Mutating a minibinder against Trichinella glutaredoxin-2

Target, glutaredoxin-2 from Trichinella: MGSAVSRKNMNVVLQEQLAKDPVVIYSKSTCPACIKTRQLLKDEKIPARFYELNQITGGNDIFKAVTSKTGWSTVPQIFICGKFVGGFSELLALQSAGFLSLMVNECYRDDLY

Starting binder: MSKSRKENLKEFLRLLKKFKKEGKLTEEEKDAAIALMLYFGIGDPRLSPPIREGKDPKKELEEMIEEVERRIKEEQ

Structure prediction before any mutation:
């Protein structure tokens, strides 16, 4: 059994989550804006990782870490390429302007060079 | 229609200069500006409109314009 001092803190866990998937959403399954976010990404055929904070053991601790990182206290909190873009309204603006797919594709930097 | 990175920066510049001159954008133009701010990482659309309380909104807008102009010069 390792000591708590030798374990990753929640900020390191969050950085690993954000690095692992191109699109990450911190979400609550009953939130209307979160449901709209899921549908928008599905319609755009963009693979995304949803952390449903109301369904995950330790979800409150994860949410505290996300809130500390972004300064936002609501869901959804949406990250593309590890960068915080905001909530549903911001995602919709990216989609409406035609930048959403472009921004997601830039996560695959091997294709950019 | 696809646009190059330089064309998108020029569109961003036009929207910023229009907002500086007229103090207004259409809803479609606001959405485009928000998307361009997020895409290029210039400005913070997640706060109130570009004008924030306690700050000089003209100075902040000018700083955004200067940064966009700088990036346009860096594109080939």
């Amino acid at each position: 059994m390792g000591s708590a001092v030798s374990r990753k803190n929640m900020n390191v866990v969050l950085q690993e989550q954000l690095a692992k998937d191109p699109v990450v959403i911190y979400s609550k399954s009953t939130c209307p804006a979160c449901i709209k976010t899921r549908q928008l990404l599905k319609d755009e055929k963009i693979p995304a990782r949803f952390y449903e904070l109301n369904q995950i053991t330790g979800g409150n601790d994860i949410f505290k870490a996300v809130t500390s990182k972004t300064g936002w206290s609501t869901v959804p909190q949406i990250f593309i390429c590890g960068k915080f873009v905001g909530g549903f309204s911001e995602l919709l603006a990216l989609q409406s302007a035609g930048f959403l797919s472009l921004m997601v594709n830039e996560c695959y930097r091997d294709d950019l060079y | 229609m696809s646009k190059s990175r330089k064309e998108n920066l020029k569109e961003f510049l036009r929207l910023l200069k229009k907002f500086k001159k007229e103090g207004k954008l259409t809803e479609e133009e606001k959405d485009a500006a928000i998307a361009l701010m997020l895409y290029f990482g210039i400005g913070d659309p997640r706060l109130s409109p570009p004008i924030r309380e306690g700050k000089d909104p003209k100075k902040e807008l000018e700083e955004m314009i200067e940064e966009v102009e700088r990036r346009i010069k860096e594109e080939q």

Nothing was measured experimentally; all structures and binding effects were computational predictions.

Mutant 1. Together, N8->K and L38->R were predicted to impair binding relative to the starting binder, the first baseline. Binder N8, in helix 1, had rested against target F99, and binder L38, in helix 2, against target V85, E90 and L94. The mutant could not be placed reliably on the target. Positive charges may have suited these largely nonpolar surroundings poorly, although neither mutation was tested alone.

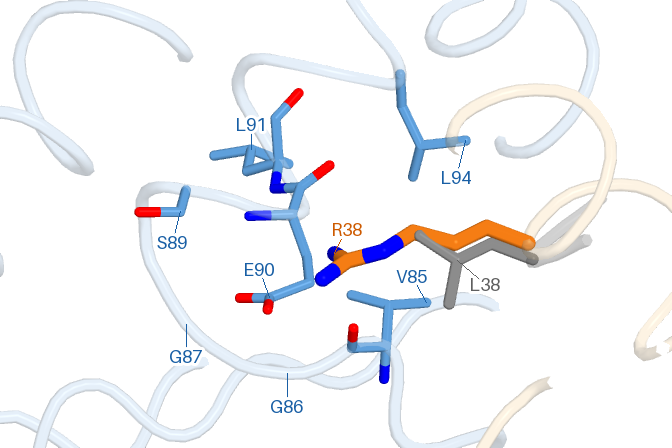
L38->R overlaid on the baseline pose near target V85, E90 and L94, with the old side chain gray, the new one orange and target residues blue. The close-ups each come from a single predicted structure, whose polar contacts are dashed; a bond that most other predictions lack is treated as absent in the text.

Mutant 2. Y39->W left the design about as good a binder in the prediction. Both rings lay against target F99, L102, M103 and E106, but tryptophan lacked tyrosine's hydrogen bond to E106. Binder R46 also lost contact with target E90. Aromatic packing may therefore have mattered more than the hydrogen bond at this helix 2 position. The baseline kept Y39.

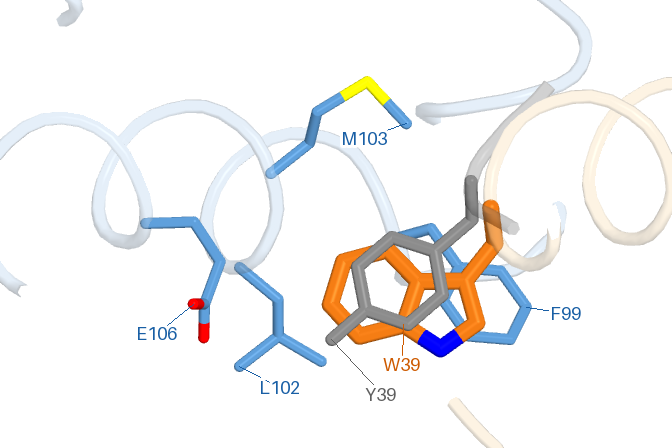
Y39->W beside target F99, L102, M103 and E106.

Mutant 3. Predicted binding deteriorated after A35->I. The binder's alanine, in helix 2, had tucked its methyl group against target L94 and F99, whereas isoleucine gave no dependable model of the complex. A branched side chain was plausibly too large for the space, despite being nonpolar like its neighbours.

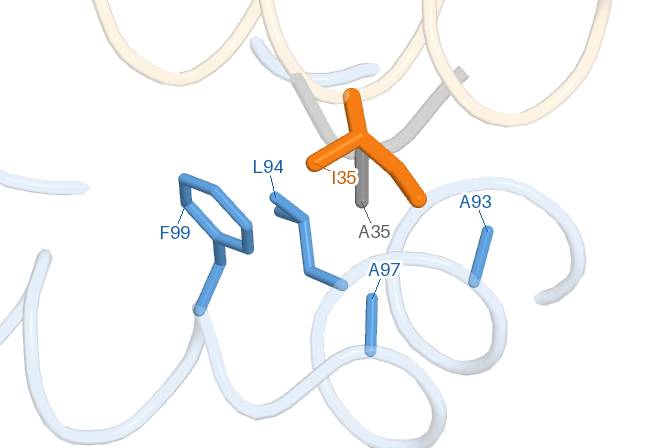
A35->I with target A93, L94, A97 and F99.

Mutant 4. When A35->K was introduced, binding was predicted to weaken. Again the binder's placement was uncertain. Lysine added length and charge where alanine had met target L94 and F99. Since uncharged isoleucine had also fared poorly, size was the simplest shared explanation.

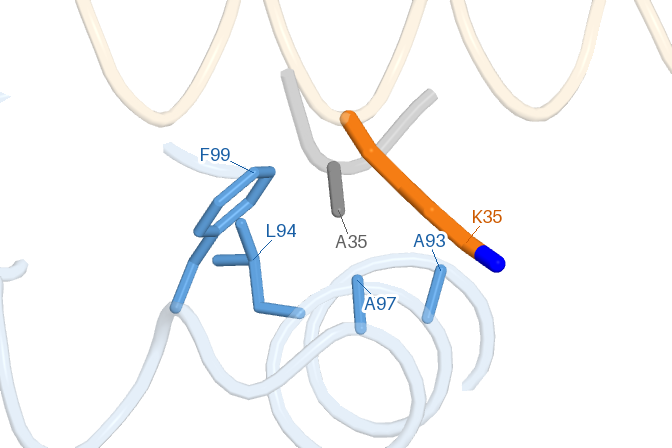
A35->K with target A93, L94, A97 and F99.

Mutant 5. In the presence of A35->I and L38->Y, modelled binding appeared diminished. Both original binder residues had touched target L94, and enlarging them together left no trustworthy bound arrangement. The isoleucine had already been unfavorable alone, so the result showed only that tyrosine did not rescue it.

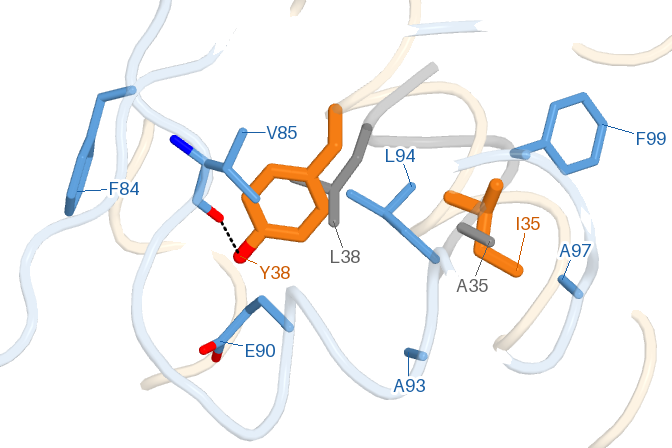
A35->I and L38->Y near target V85, E90, L94 and F99.

Mutant 6. The L36->M mutant far outperformed the baseline in predicted binding and replaced it. Leucine and methionine both contacted target F99 from helix 2. The flexible, unbranched methionine may have fitted the ring better in this particular design, but the unchanged contacts did not explain so large a gain.

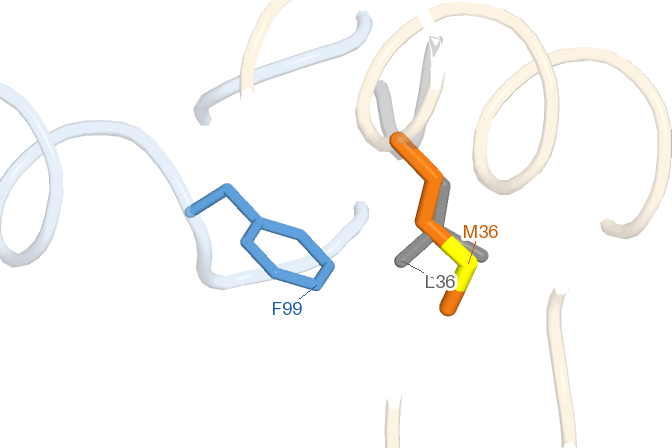
L36->M next to target F99.

Mutant 7. The combination of M1->P, K3->G, F19->L and R46->K was predicted to improve binding greatly, and became the baseline. Binder M1 had made no lasting contact, whereas P1 lay against target G98, F99 and L102. In helix 3, binder R46 had spanned target W72, F84, V85, G86 and E90 and hydrogen-bonded to the F84 backbone; K46 only grazed W72. The binder shifted, bringing its P45 onto target F84 and V85 and its S48 onto target E90. Binder positions 3 and 19 had no consistent contact before or after. The new packing may have outweighed the lost arginine contacts, but no single mutation could be credited.

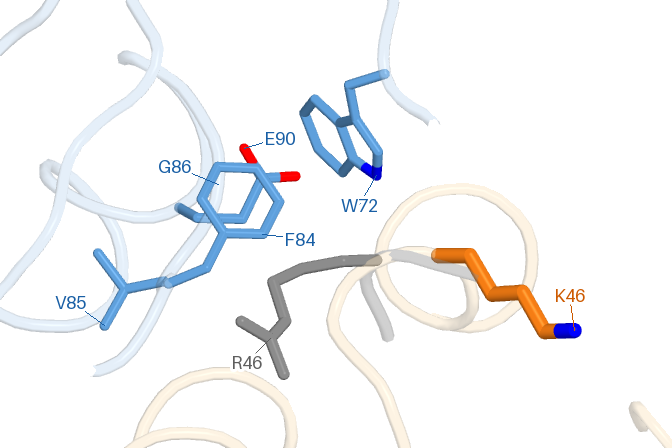
R46->K with target W72, F84, V85, G86 and E90.

Mutant 8. M36->A with L38->M left a much weaker predicted binder, which sat differently on the target. Binder A36 gave up methionine's contact with target F99 and only brushed L94 and M103. Binder M38 met target W72, F84 and V85, where leucine had met V85, E90 and L94. The pair seemed to have loosened the hold of helix 2 on the target's helical surface.

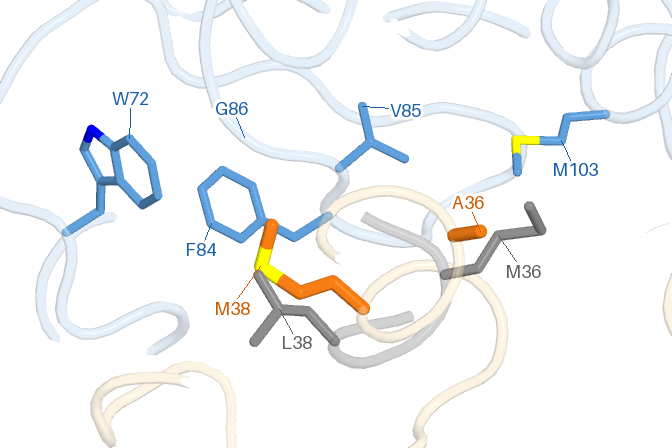
M36->A and L38->M near target W72, F84, V85 and M103, with the baseline binder overlaid on the mutant's pose.

Mutant 9. After N8->G, A35->G, M36->V and S48->T, computed binding deteriorated sharply. Binder G8 no longer reached target F99, and binder G35 merely skimmed target A93, L94, A97 and F99. The binder's V36 still touched target F99, and its T48 kept serine's hydrogen bond to target E90. Elsewhere, binder P1 lost target G98 and F99, and binder L38 lost target V85. Glycine removes packing surface and tends to destabilize helices, a plausible cause that this combination did not isolate.

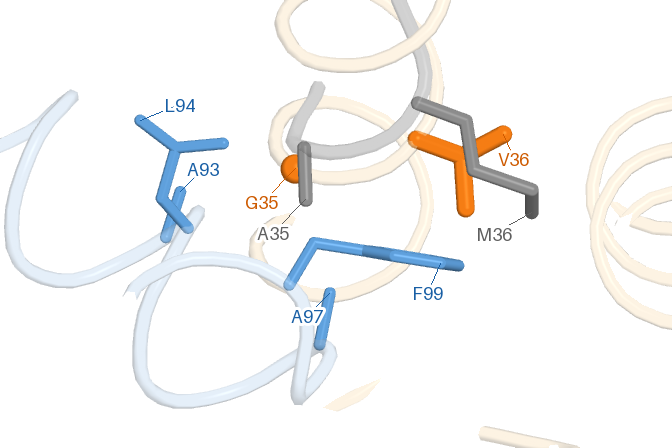
A35->G and M36->V beside target A93, L94, A97 and F99.

Mutant 10. When P1->K, D31->Y, L38->M and P45->I were introduced, binding was expected to weaken greatly. No reliable complex emerged. Every replaced residue had been at the interface: binder P1 at the target's F99 patch, D31 at target A93 and S96, L38 at target V85, E90 and L94, and P45 at target W72, F84 and V85. Such a widespread change could not be traced to one position.

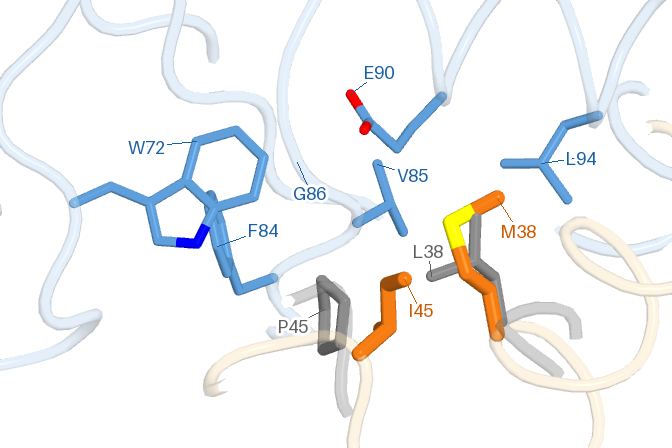
L38->M and P45->I near target W72, F84, V85, E90 and L94.

Mutant 11. With I34->F and M36->L present, predicted binding appeared greatly diminished. Binder positions 34 and 36 still touched target A93 and F99, respectively, and binder K46 settled against target W72. However, helix 2 lost the contacts of its D31, A35 and L38 with target A93, L94 and V85, respectively. The bulky phenylalanine may have propped the helix away, although it was not tested alone.

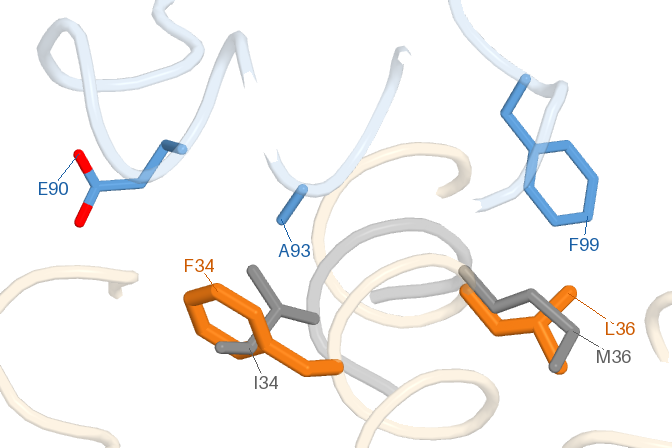
I34->F and M36->L with target E90, A93 and F99.

Mutant 12. The G54->L mutant fell far short of the baseline in modelled binding. Neither residue at this loop position made steady contact with the target, yet the binder shifted: its A35 left target F99, and its P45 left target F84 and V85. Glycine permits backbone angles that leucine disfavors, so the loop may have needed it to position the helices.

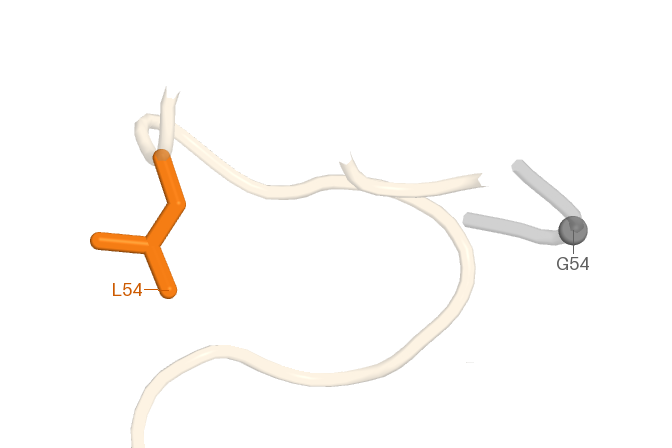
G54->L, with the baseline binder overlaid on the mutant's pose and no target residue close enough to draw.

Mutant 13. S2->N together with D56->L was predicted to improve binding, and both were carried into the baseline. Neither of these binder loop positions engaged the target consistently before or after, so the contacts offered no explanation.

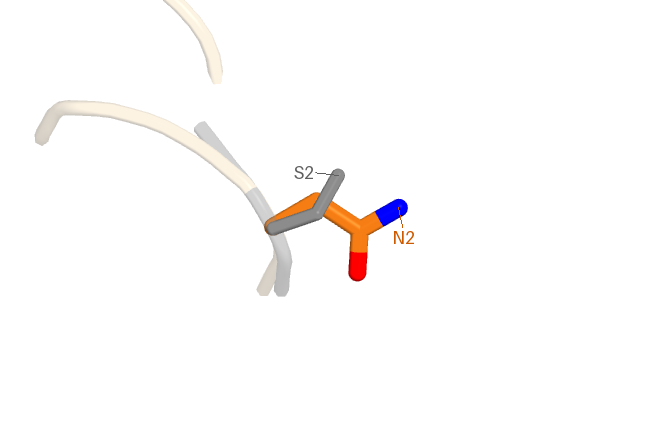
S2->N, with no target residue close enough to draw.

Mutant 14. M36->L left the design an about equally good predicted binder. Leucine contacted target F99 as methionine had, and the baseline kept M36. This reversed the mutation of mutant 6 without undoing its large gain, suggesting that methionine's advantage depended on the surrounding sequence or pose. It also cast suspicion on I34->F in mutant 11, though that baseline had been different.

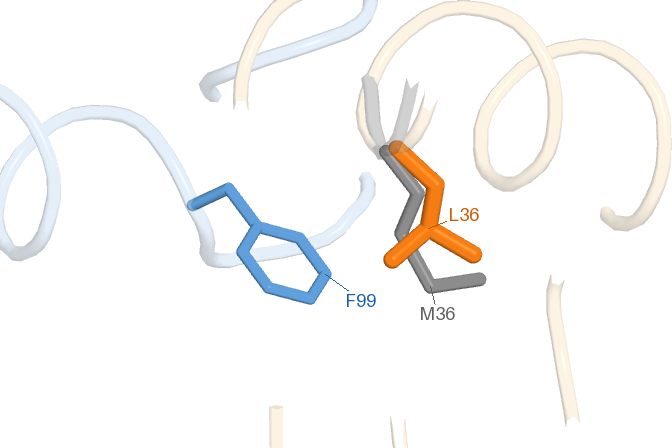
M36->L next to target F99.

Mutant 15. Computed binding remained comparable after S48->A. Binder A48 still lay against target E90 but had no hydroxyl with which to make serine's hydrogen bond. That bond apparently added little, perhaps because water could satisfy the glutamate equally well. The baseline kept S48.

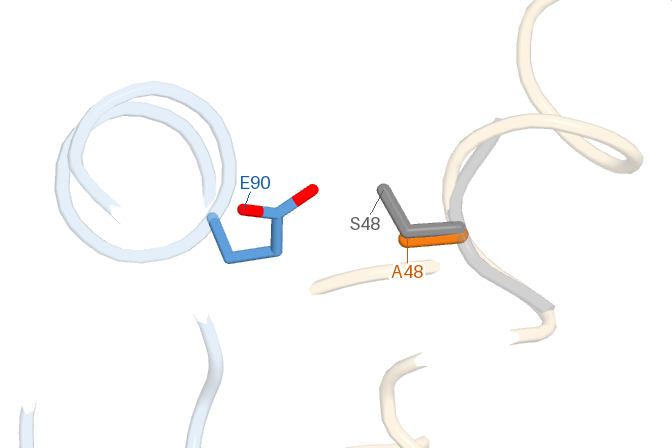
S48->A next to target E90.

Mutant 16. When N2->P and M36->L were introduced, binding was predicted to stay about the same, and neither was retained. Unlike asparagine, binder P2 rested on target G98, F99 and L102, but binder P1 lost target G98 and F99. Binder L36 preserved the contact with target F99. One proline seemed simply to have taken over from the other.

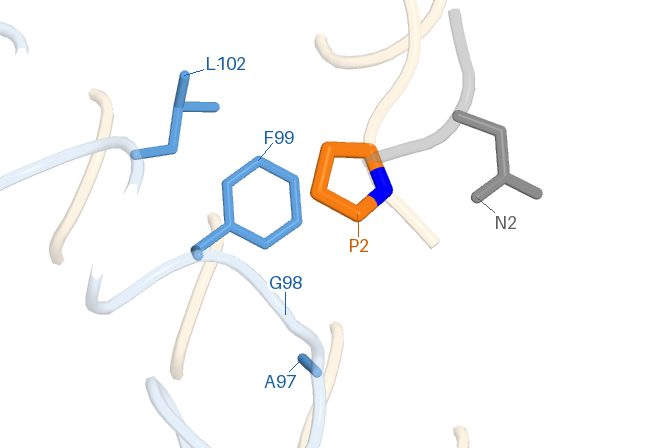
N2->P near target A97, G98, F99 and L102.

Mutant 17. In the presence of D31->E, A35->M, K46->F and S48->Y, modelled binding appeared severely diminished. The binder could not be positioned with confidence. Larger side chains had replaced those facing target A93 and S96 (binder D31), L94 and F99 (binder A35), and E90 (binder S48), while a rigid ring replaced the lysine near target W72. Crowding at position 35 fitted mutants 3 and 4, but any of these mutations could have contributed.

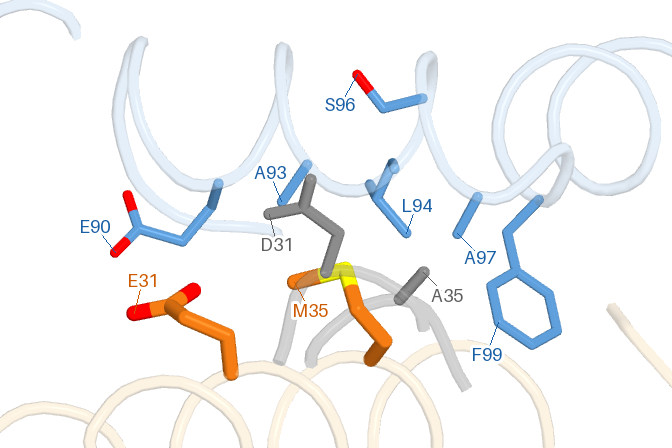
A35->M and D31->E with target A93, L94, S96 and F99.

The best design overall was mutant 13: PNGSRKENLKEFLRLLKKLKKEGKLTEEEKDAAIAMMLYFGIGDPKLSPPIREGKLPKKELEEMIEEVERRIKEEQ

It carried M1->P, S2->N, K3->G, F19->L, L36->M, R46->K and D56->L. Its interface was modelled with confidence, and its predicted binding was far better than that of the starting binder.

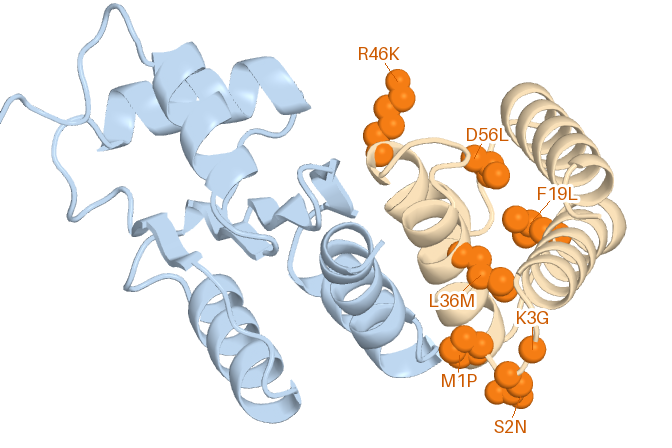
The final complex, with the target pale blue, the binder pale orange and side chains that differ from the start as orange spheres.

The predictions favored a binder whose helix 2 fitted closely against the largely nonpolar surface around target L94 and F99. On that helix, they favored small alanine at 35 and accepted methionine or leucine at 36 and tyrosine or tryptophan at 39. Binder D31, I34 and L38 were best left alone, though they were changed only in combinations. Around this core, the favored designs placed an N-terminal proline and N8 against target F99, P45 against target F84 and V85, and a small serine or alanine at 48 against target E90. The hydrogen bonds from binder positions 39 and 48 each appeared dispensable.

The predictions disfavored larger side chains at binder position 35 and leucine in place of the loop residue G54. Less conclusively, they also disfavored combinations that added bulk at 34, put charge or a ring at 38, or trimmed 35 and 36 to smaller residues.